Target, the ribonuclease VapC from Verrucomicrobiae: MPATGNVLLDTTIVIAHFRNDPALDSKLAQAATLYLPWAVLGELYYGAYKSDHRAKTLRQVRIFLNAVVLLTPSEITAELYGQIKSTLAVAGTPIPENDIWIAALAREHRLPLATRDDHFTIVTGLTVLKW

Starting binder, an 88-residue minibinder: GPSEEAKEKVKKVIAPILLEFDKTGSVDTPEMKRLIKELAKEVKKKGFSPEELFEALVEAHKELAKKVPAIEKVPPALFLVVVAEVFN

Co-folded model of the target and the binder:
């Protein structure tokens, strides 16, 4: 069977999966490798510790982390972050800080980014998959 | 946690799921849905947690790949979907 290639995930996709959105099942199952930015993992843990269902949500995060490759920042990531942030500031179109880090990782690793967040549409050099 | 005997029985139910996905590339076929239902019944009967089921999926995949090398390419993301369907 054909698998889609490697895909970087943002928080919106992971949350939708935790909520059993059926639109994601085939897309997730068909990806060759799922990558998760460290910043997204931080947001997932924050969501878990805020949740009325803390233990369940922590369990979901731990299981999810076992099925993905975690991406952590490098010096290359930091330079790309600066370039992206500078470009967005000049254009007067800032996006949330974590989204800039996610975009930097996507560009560094040349990974398509799966997301439901419109913020990424204005970042140049990014392949965005609307899942 | 579940006994080694319980884990082996659950792995036997998991193997057809891996083979069906390798054959079709889909989690949405009627046969896949039937197989996941059978797995859910066994998981409930044997008292598996979501973590224990995920581990069993990983182990069953590794074991089956020794006999059917083509299924090595079945991605770990399938296991996320299966665990979600069984426990939700």
């Amino acid at each position: 069977m054909p698998a889609t290639g490697n895909v970087l995930l943002d928080t919106t996709i992971v949350i939708a999966h935790f909520r059993n959105d059926p639109a994601l099942d085939s897309k997730l199952a068909q990806a060759a490798t799922l990558y998760l930015p460290w910043a997204v993992l931080g947001e997932l843990y924050y969501g878990a510790y805020k949740s009325d269902h803390r233990a369940k949500t922590l369990r979901q995060v731990r299981i999810f982390l076992n099925a993905v490759v975690l991406l952590t920042p490098s010096e290359i990531t930091a330079e790309l972050y600066g370039q992206i942030k500078s470009t967005l500031a000049v254009a007067g179109t800032p996006i949330p800080e974590n989204d800039i880090w996610i975009a930097a990782l996507a560009r560094e690793h040349r990974l398509p980014l799966a997301t439901r967040d419109d913020h990424f549409t204005i970042v140049t050099g990014l392949t965005v998959l609307k899942w | 946690g579940p006994s080694e005997e319980a884990k082996e029985k659950v792995k036997k139910v998991i193997a057809p799921i891996l083979l069906e996905f390798d054959k079709t590339g889909s989690v949405d076929t009627p046969e896949m849905k039937r197989l996941i239902k059978e797995l859910a019944k066994e998981v409930k009967k044997k008292g598996f947690s979501p973590e224990e089921l995920f581990e069993a999926l990983v182990e069953a995949h590794k074991e089956l790949a020794k006999k059917v090398p083509a299924i090595e390419k079945v991605p770990p993301a399938l296991f996320l979907v299966v665990v979600a369907e069984v426990f939700n």

The site spans two stretches of the target. One, from His17 to Leu34, mixes polar residues, including the acidic Asp25, with small and aliphatic ones. The other is helical and presents Arg59, Ile63, Phe64, Asn66 and Ala67. The binder approaches mainly with its third and fifth helices and a loop after its first.

Every structure and binding outcome here is computed, not measured. Each trial mutates the binder's parent sequence, the best design so far.

## Trial 1

Carrying Phe21Leu and Asn88Asp, the binder is predicted to be severely impaired. No reliable pose emerges. In the parent, Phe21 rests against target Met1 and Ala29, and Asn88 hydrogen-bonds to target Asn20. Losing the ring or adding terminal charge could be responsible.

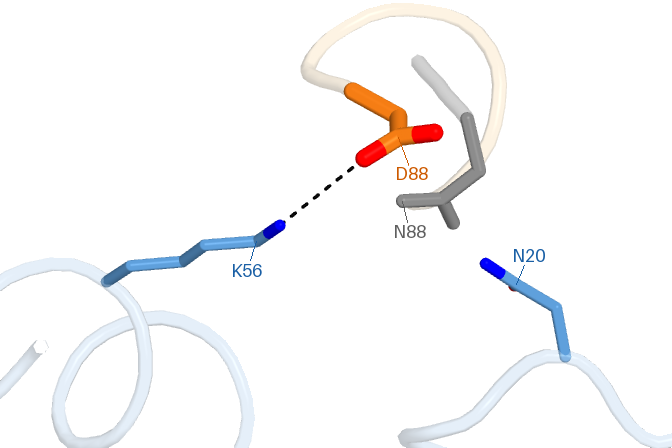
Asn88Asp near target Asn20 and Lys56, with the old side chain gray, the new orange and target residues blue. Each close-up shows one of several predicted models, with close polar atoms joined by dashes; the text follows the consensus of the predictions, so the two can differ.

## Trial 2

The Asp28Val, Phe54Ser pair falls far below the parent in predicted binding. The complex cannot be modelled confidently. Valine cannot make Asp28's hydrogen bond to target Ser26, and serine is probably too small to cover target Ile63, Asn66 and Ala67 as Phe54 does.

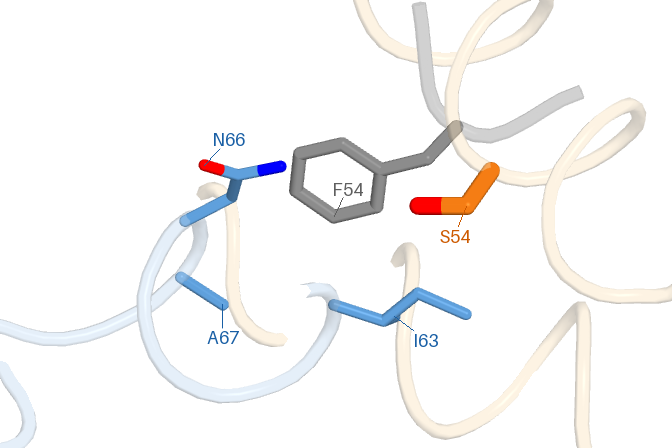
Phe54Ser with target Ile63, Asn66 and Ala67.

## Trial 3

For Glu51Lys with Leu80Phe, the prediction is much worse. The binder's placement becomes uncertain. Lysine may repel target Arg59, which Glu51 touches, while phenylalanine may crowd Leu80's seat against target Ile63, Phe64 and Ala67.

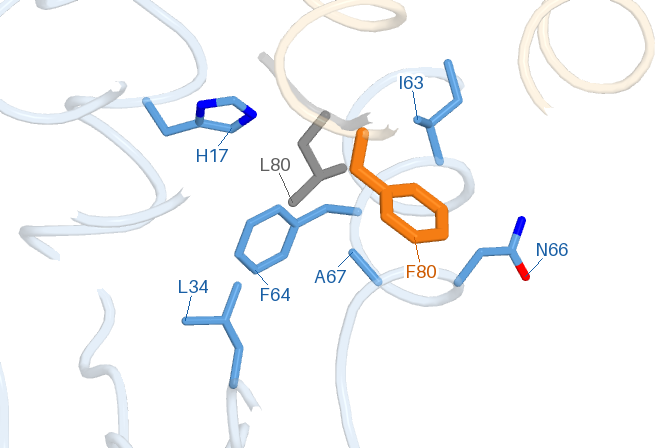
Leu80Phe with target residues including Ile63, Phe64 and Ala67.

## Trial 4

Ala84Arg with Asn88Thr yields a binder expected to grip more firmly. In the fifth helix, Ala84 only grazes target His17 and Asn20. Arginine hydrogen-bonds to both and forms a salt bridge with target Asp25, while Thr88 preserves the bond to Asn20. The added reach plausibly helps, though the mutations are not separated. Both enter the parent sequence.

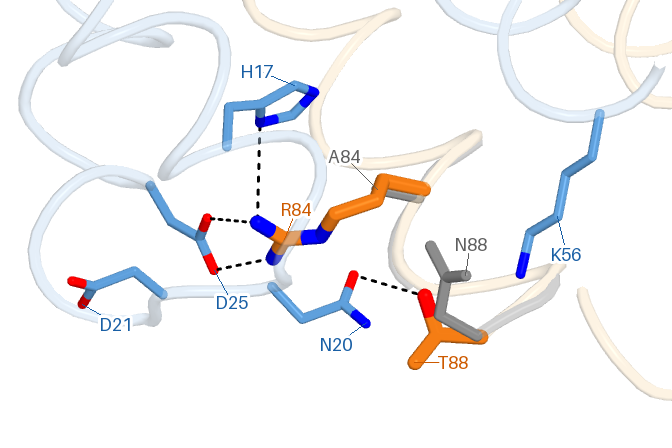
Ala84Arg and Asn88Thr with target residues including His17, Asn20 and Asp25.

## Trial 5

Glu51Ser with Leu80Ile seems, in the model, unfavorable to binding. Serine gives up the salt bridge Glu51 now makes with target Arg59. Isoleucine, branched nearer the backbone, still meets target Phe64 and Ala67, but both positions lose target Ile63.

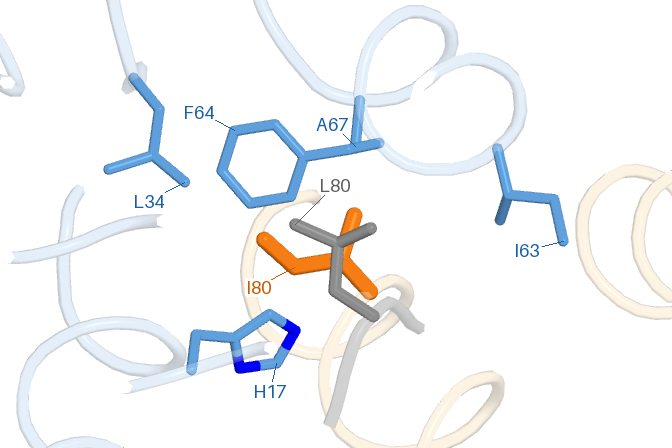
Leu80Ile with target residues including Ile63, Phe64 and Ala67.

## Trial 6

Versus the parent, the Lys23Glu, Glu85Arg variant is predicted to be the stronger binder. Position 23 makes no lasting target contact either way. Glu85 places a negative charge beside target Asp25, whereas arginine forms a salt bridge there. Turning repulsion into attraction is the likely explanation, and both mutations are carried forward.

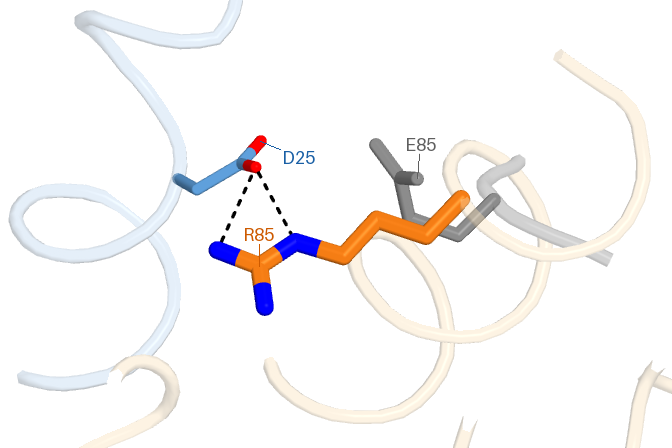
Glu85Arg with target Asp25.

## Trial 7

With Phe21Leu, Ser26Asp and Leu80Val, predicted binding is greatly impaired. There is no dependable pose to inspect. Binder Ser26 has no steady partner, but the other two mutations shrink hydrophobic side chains, possibly loosening the fit at target Ala29 and around Phe64.

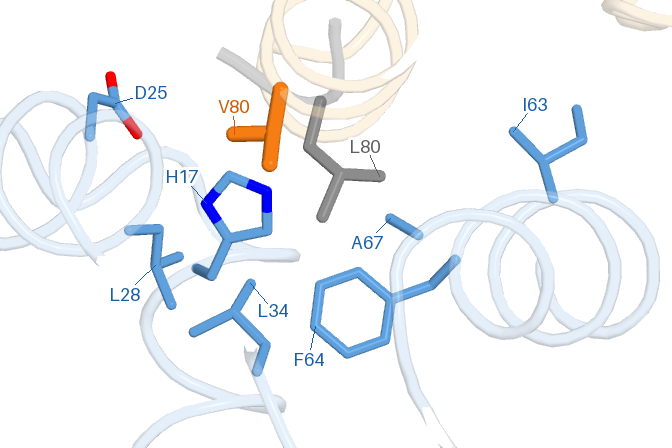
Leu80Val with target residues including Leu34, Ile63, Phe64 and Ala67.

## Trial 8

Gly25Leu plus Arg85Tyr badly underperforms the parent in the calculation. Again the pose is unresolved. Binder Gly25 hydrogen-bonds through its backbone to target Gln30, and leucine may disfavor that loop shape. Tyrosine also lacks the charge that pairs with target Asp25.

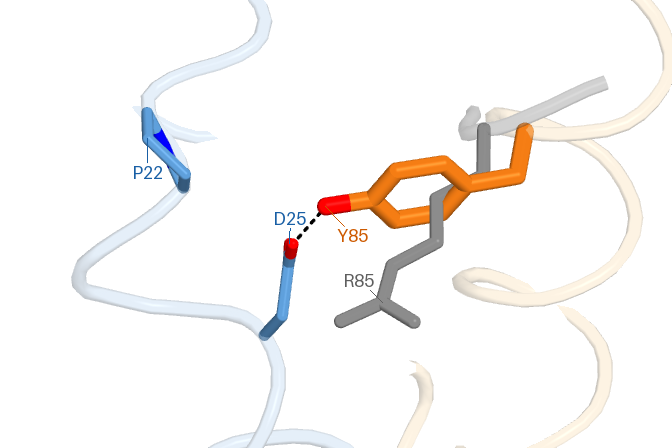
Arg85Tyr with target Pro22 and Asp25.

## Trial 9

For Ser26Asp with Arg84Asn, the computed verdict is little difference. Binder position 26 stays clear of the target. Asn84 loses the salt bridge to target Asp25 but hydrogen-bonds to target Asn20 and the His17 backbone. Charge at 84 may therefore be dispensable while Arg85 is present. The parent stays.

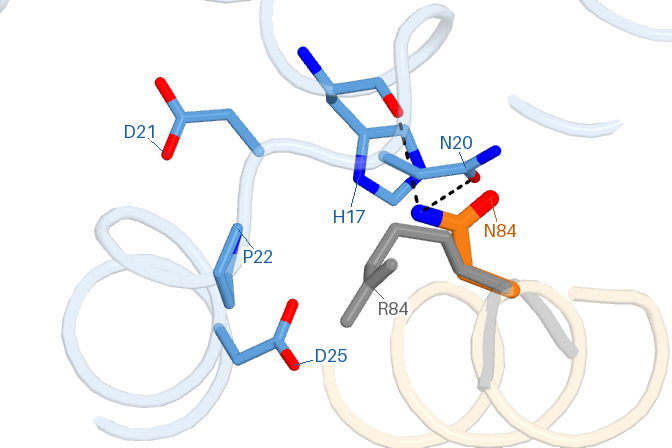
Arg84Asn with target residues including His17, Asn20 and Asp25.

## Trial 10

Glu51Asp, Lys66Glu and Leu78Phe give a firmer predicted grip. The shorter Asp51 keeps the salt bridge to target Arg59, which binder Pro50 now also touches. Phe78 lies against target Ala29, which leucine only brushes, and binder position 66 has no stable contact. Closer packing may explain the gain, but no single mutation can be credited. All three join the parent sequence.

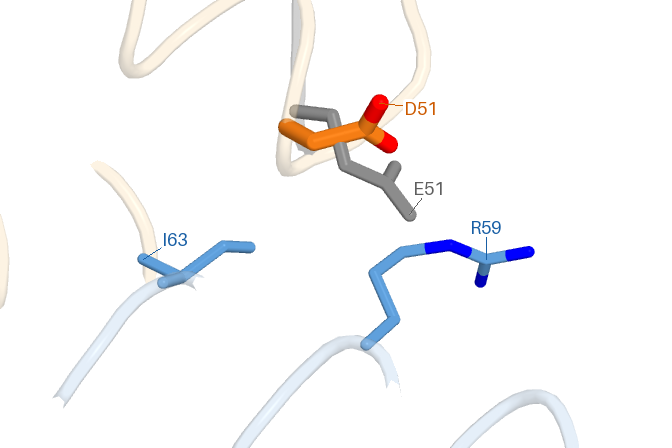
Glu51Asp with target Arg59 and Ile63.

## Trial 11

Phe54Asn with Pro76Leu appears strongly unfavorable to modelled binding. Leu76 still touches target Ala67, but the small, polar Asn54 lets go of target Ile63, Asn66 and Ala67, and binder Asp51 also loses Ile63. Uncovering this largely hydrophobic patch is a plausible cause.

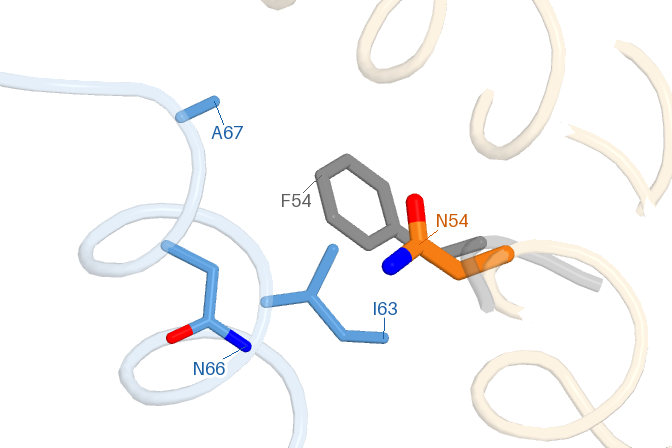
Phe54Asn with target Ile63, Asn66 and Ala67.

## Trial 12

The Asp28Glu, Arg84His, Arg85Gln variant is probably a far weaker binder, by prediction. His84 still engages target His17 and Asn20, and Gln85 hydrogen-bonds to target Asp25, but both salt bridges vanish. Glu28 keeps its bond to target Ser26 while bringing negative charge near Asp25, which likely compounds the loss.

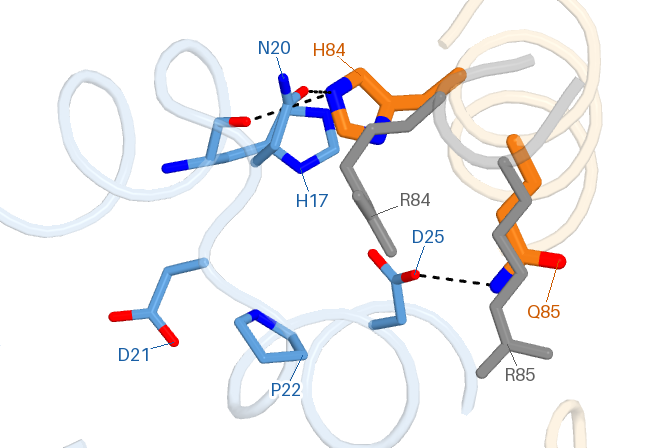
Arg84His and Arg85Gln with target residues including His17, Asn20 and Asp25.

## Trial 13

Carrying Phe54Tyr and Arg85Lys, the binder is expected to be heavily impaired. Yet tyrosine retains contact with target Ile63, Asn66 and Ala67, and lysine retains the salt bridge to target Asp25. The contacts do not explain this result.

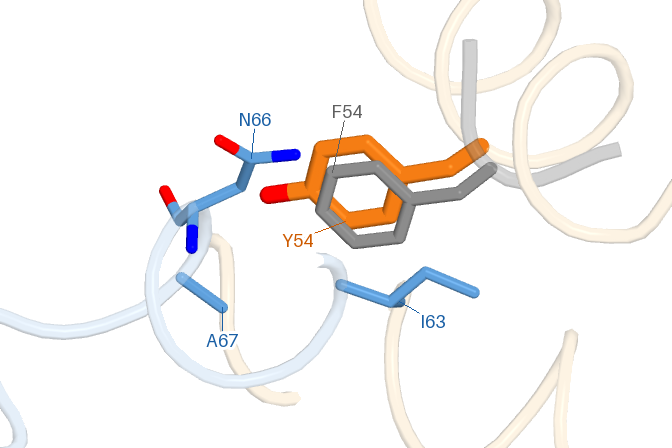
Phe54Tyr with target Ile63, Asn66 and Ala67.

## Trial 14

The Phe54Met, Arg85Leu pair underperforms the parent in predicted binding. Methionine holds target Ile63 but misses Asn66 and Ala67, and leucine scarcely reaches target Asp25. Binder Thr88 also loses its hydrogen bond to target Asn20. Hydrophobicity alone seems not to replace the ring's shape or the arginine's charge.

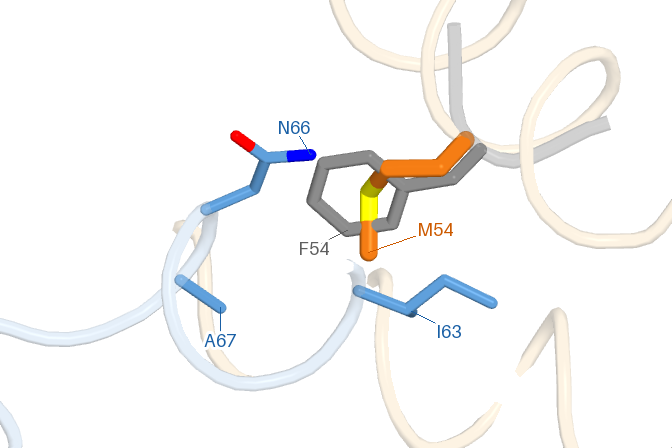
Phe54Met with target Ile63, Asn66 and Ala67.

## Trial 15

For Phe78Ile with Arg85Pro, the prediction is far worse. No trustworthy complex results. Isoleucine removes the ring facing target Ala29, while proline cannot form the salt bridge to target Asp25 and may distort the binder's fifth helix.

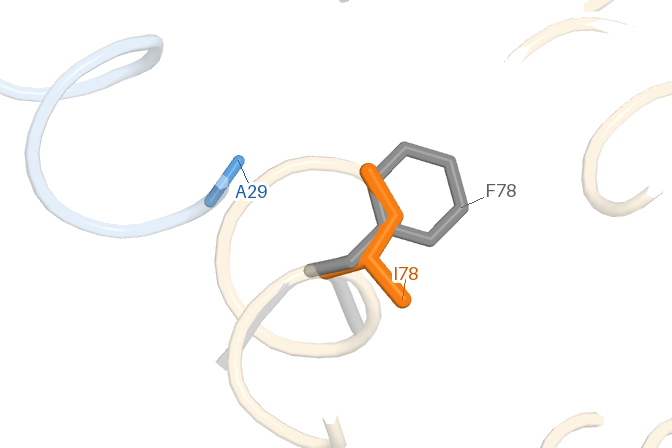
Phe78Ile with target Ala29.

## Trial 16

Arg84Ser with Thr88Asn yields a binder modelled to grip less firmly. Asn88 meets target Asn20 much as threonine does. Ser84 hydrogen-bonds to Asn20 but reaches neither target His17 nor Asp25. Since Asn84 also lacks the salt bridge and is tolerated in trial 9, losing His17 may be the difference.

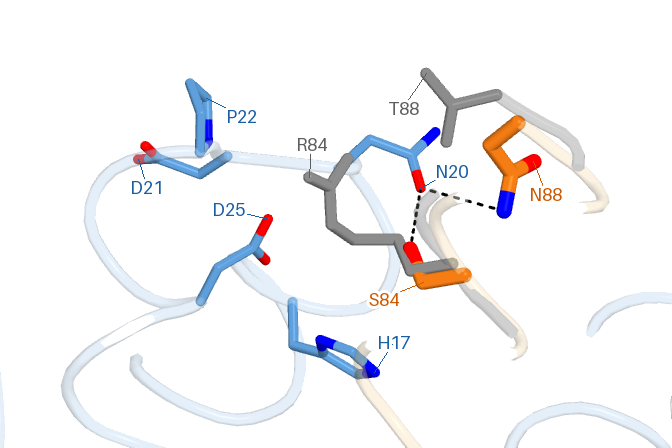
Arg84Ser and Thr88Asn with target residues including His17, Asn20 and Asp25.

## Trial 17

Pro50Ala with Arg85His looks very unfavorable to predicted binding. Alanine loses proline's contact with target Arg59. Histidine, usually uncharged, offers target Asp25 a hydrogen bond instead of a salt bridge, and binder Thr88 loses its bond to target Asn20. Any of these losses could contribute.

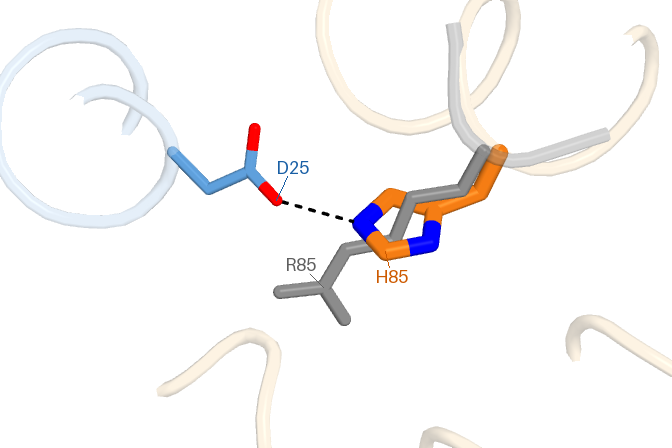
Arg85His with target Asp25.

## The resulting design

The best design comes from trial 10 and is predicted to bind far better than the start, with a confidently modelled interface. It carries Lys23Glu, Glu51Asp, Lys66Glu, Leu78Phe, Ala84Arg, Glu85Arg and Asn88Thr.

Final sequence: GPSEEAKEKVKKVIAPILLEFDETGSVDTPEMKRLIKELAKEVKKKGFSPDELFEALVEAHKELAEKVPAIEKVPPAFFLVVVRRVFT

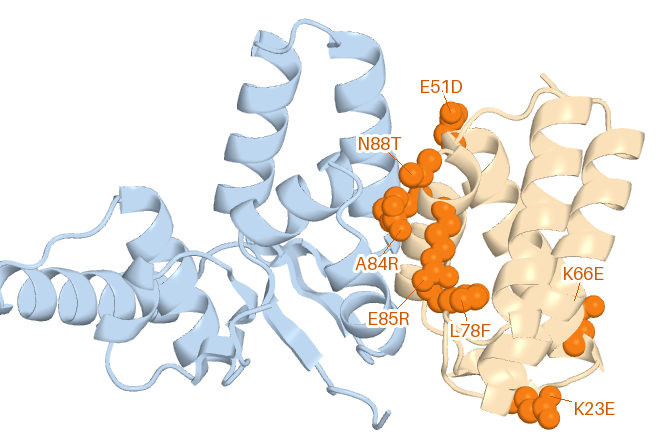
The final complex, target pale blue and binder pale orange, with side chains changed from the start as orange spheres.

Because mutations always come in groups, the preferences at individual positions are inferences. The predictions favor hydrophobic cover of the right shape: binder Phe54 and Leu80 on the target patch around Ile63 and Ala67, and phenylalanines at 21 and 78 against target Ala29. They also favor complementary charge, with Arg85 facing target Asp25 and an acid at binder position 51 facing target Arg59.

Binder position 84 appears to need a polar side chain that reaches both target His17 and Asn20, as arginine and asparagine do, with Thr88 adding a hydrogen bond to Asn20. The favored designs also retain binder Gly25, Asp28, Pro50 and Pro76.

The predictions argue against placing negative charge close to target Asp25, removing the acid opposite target Arg59, or putting proline at binder position 85. Every variant replacing binder Phe54, Leu80 or Arg85 fares worse in the models, even when the substitution looks conservative.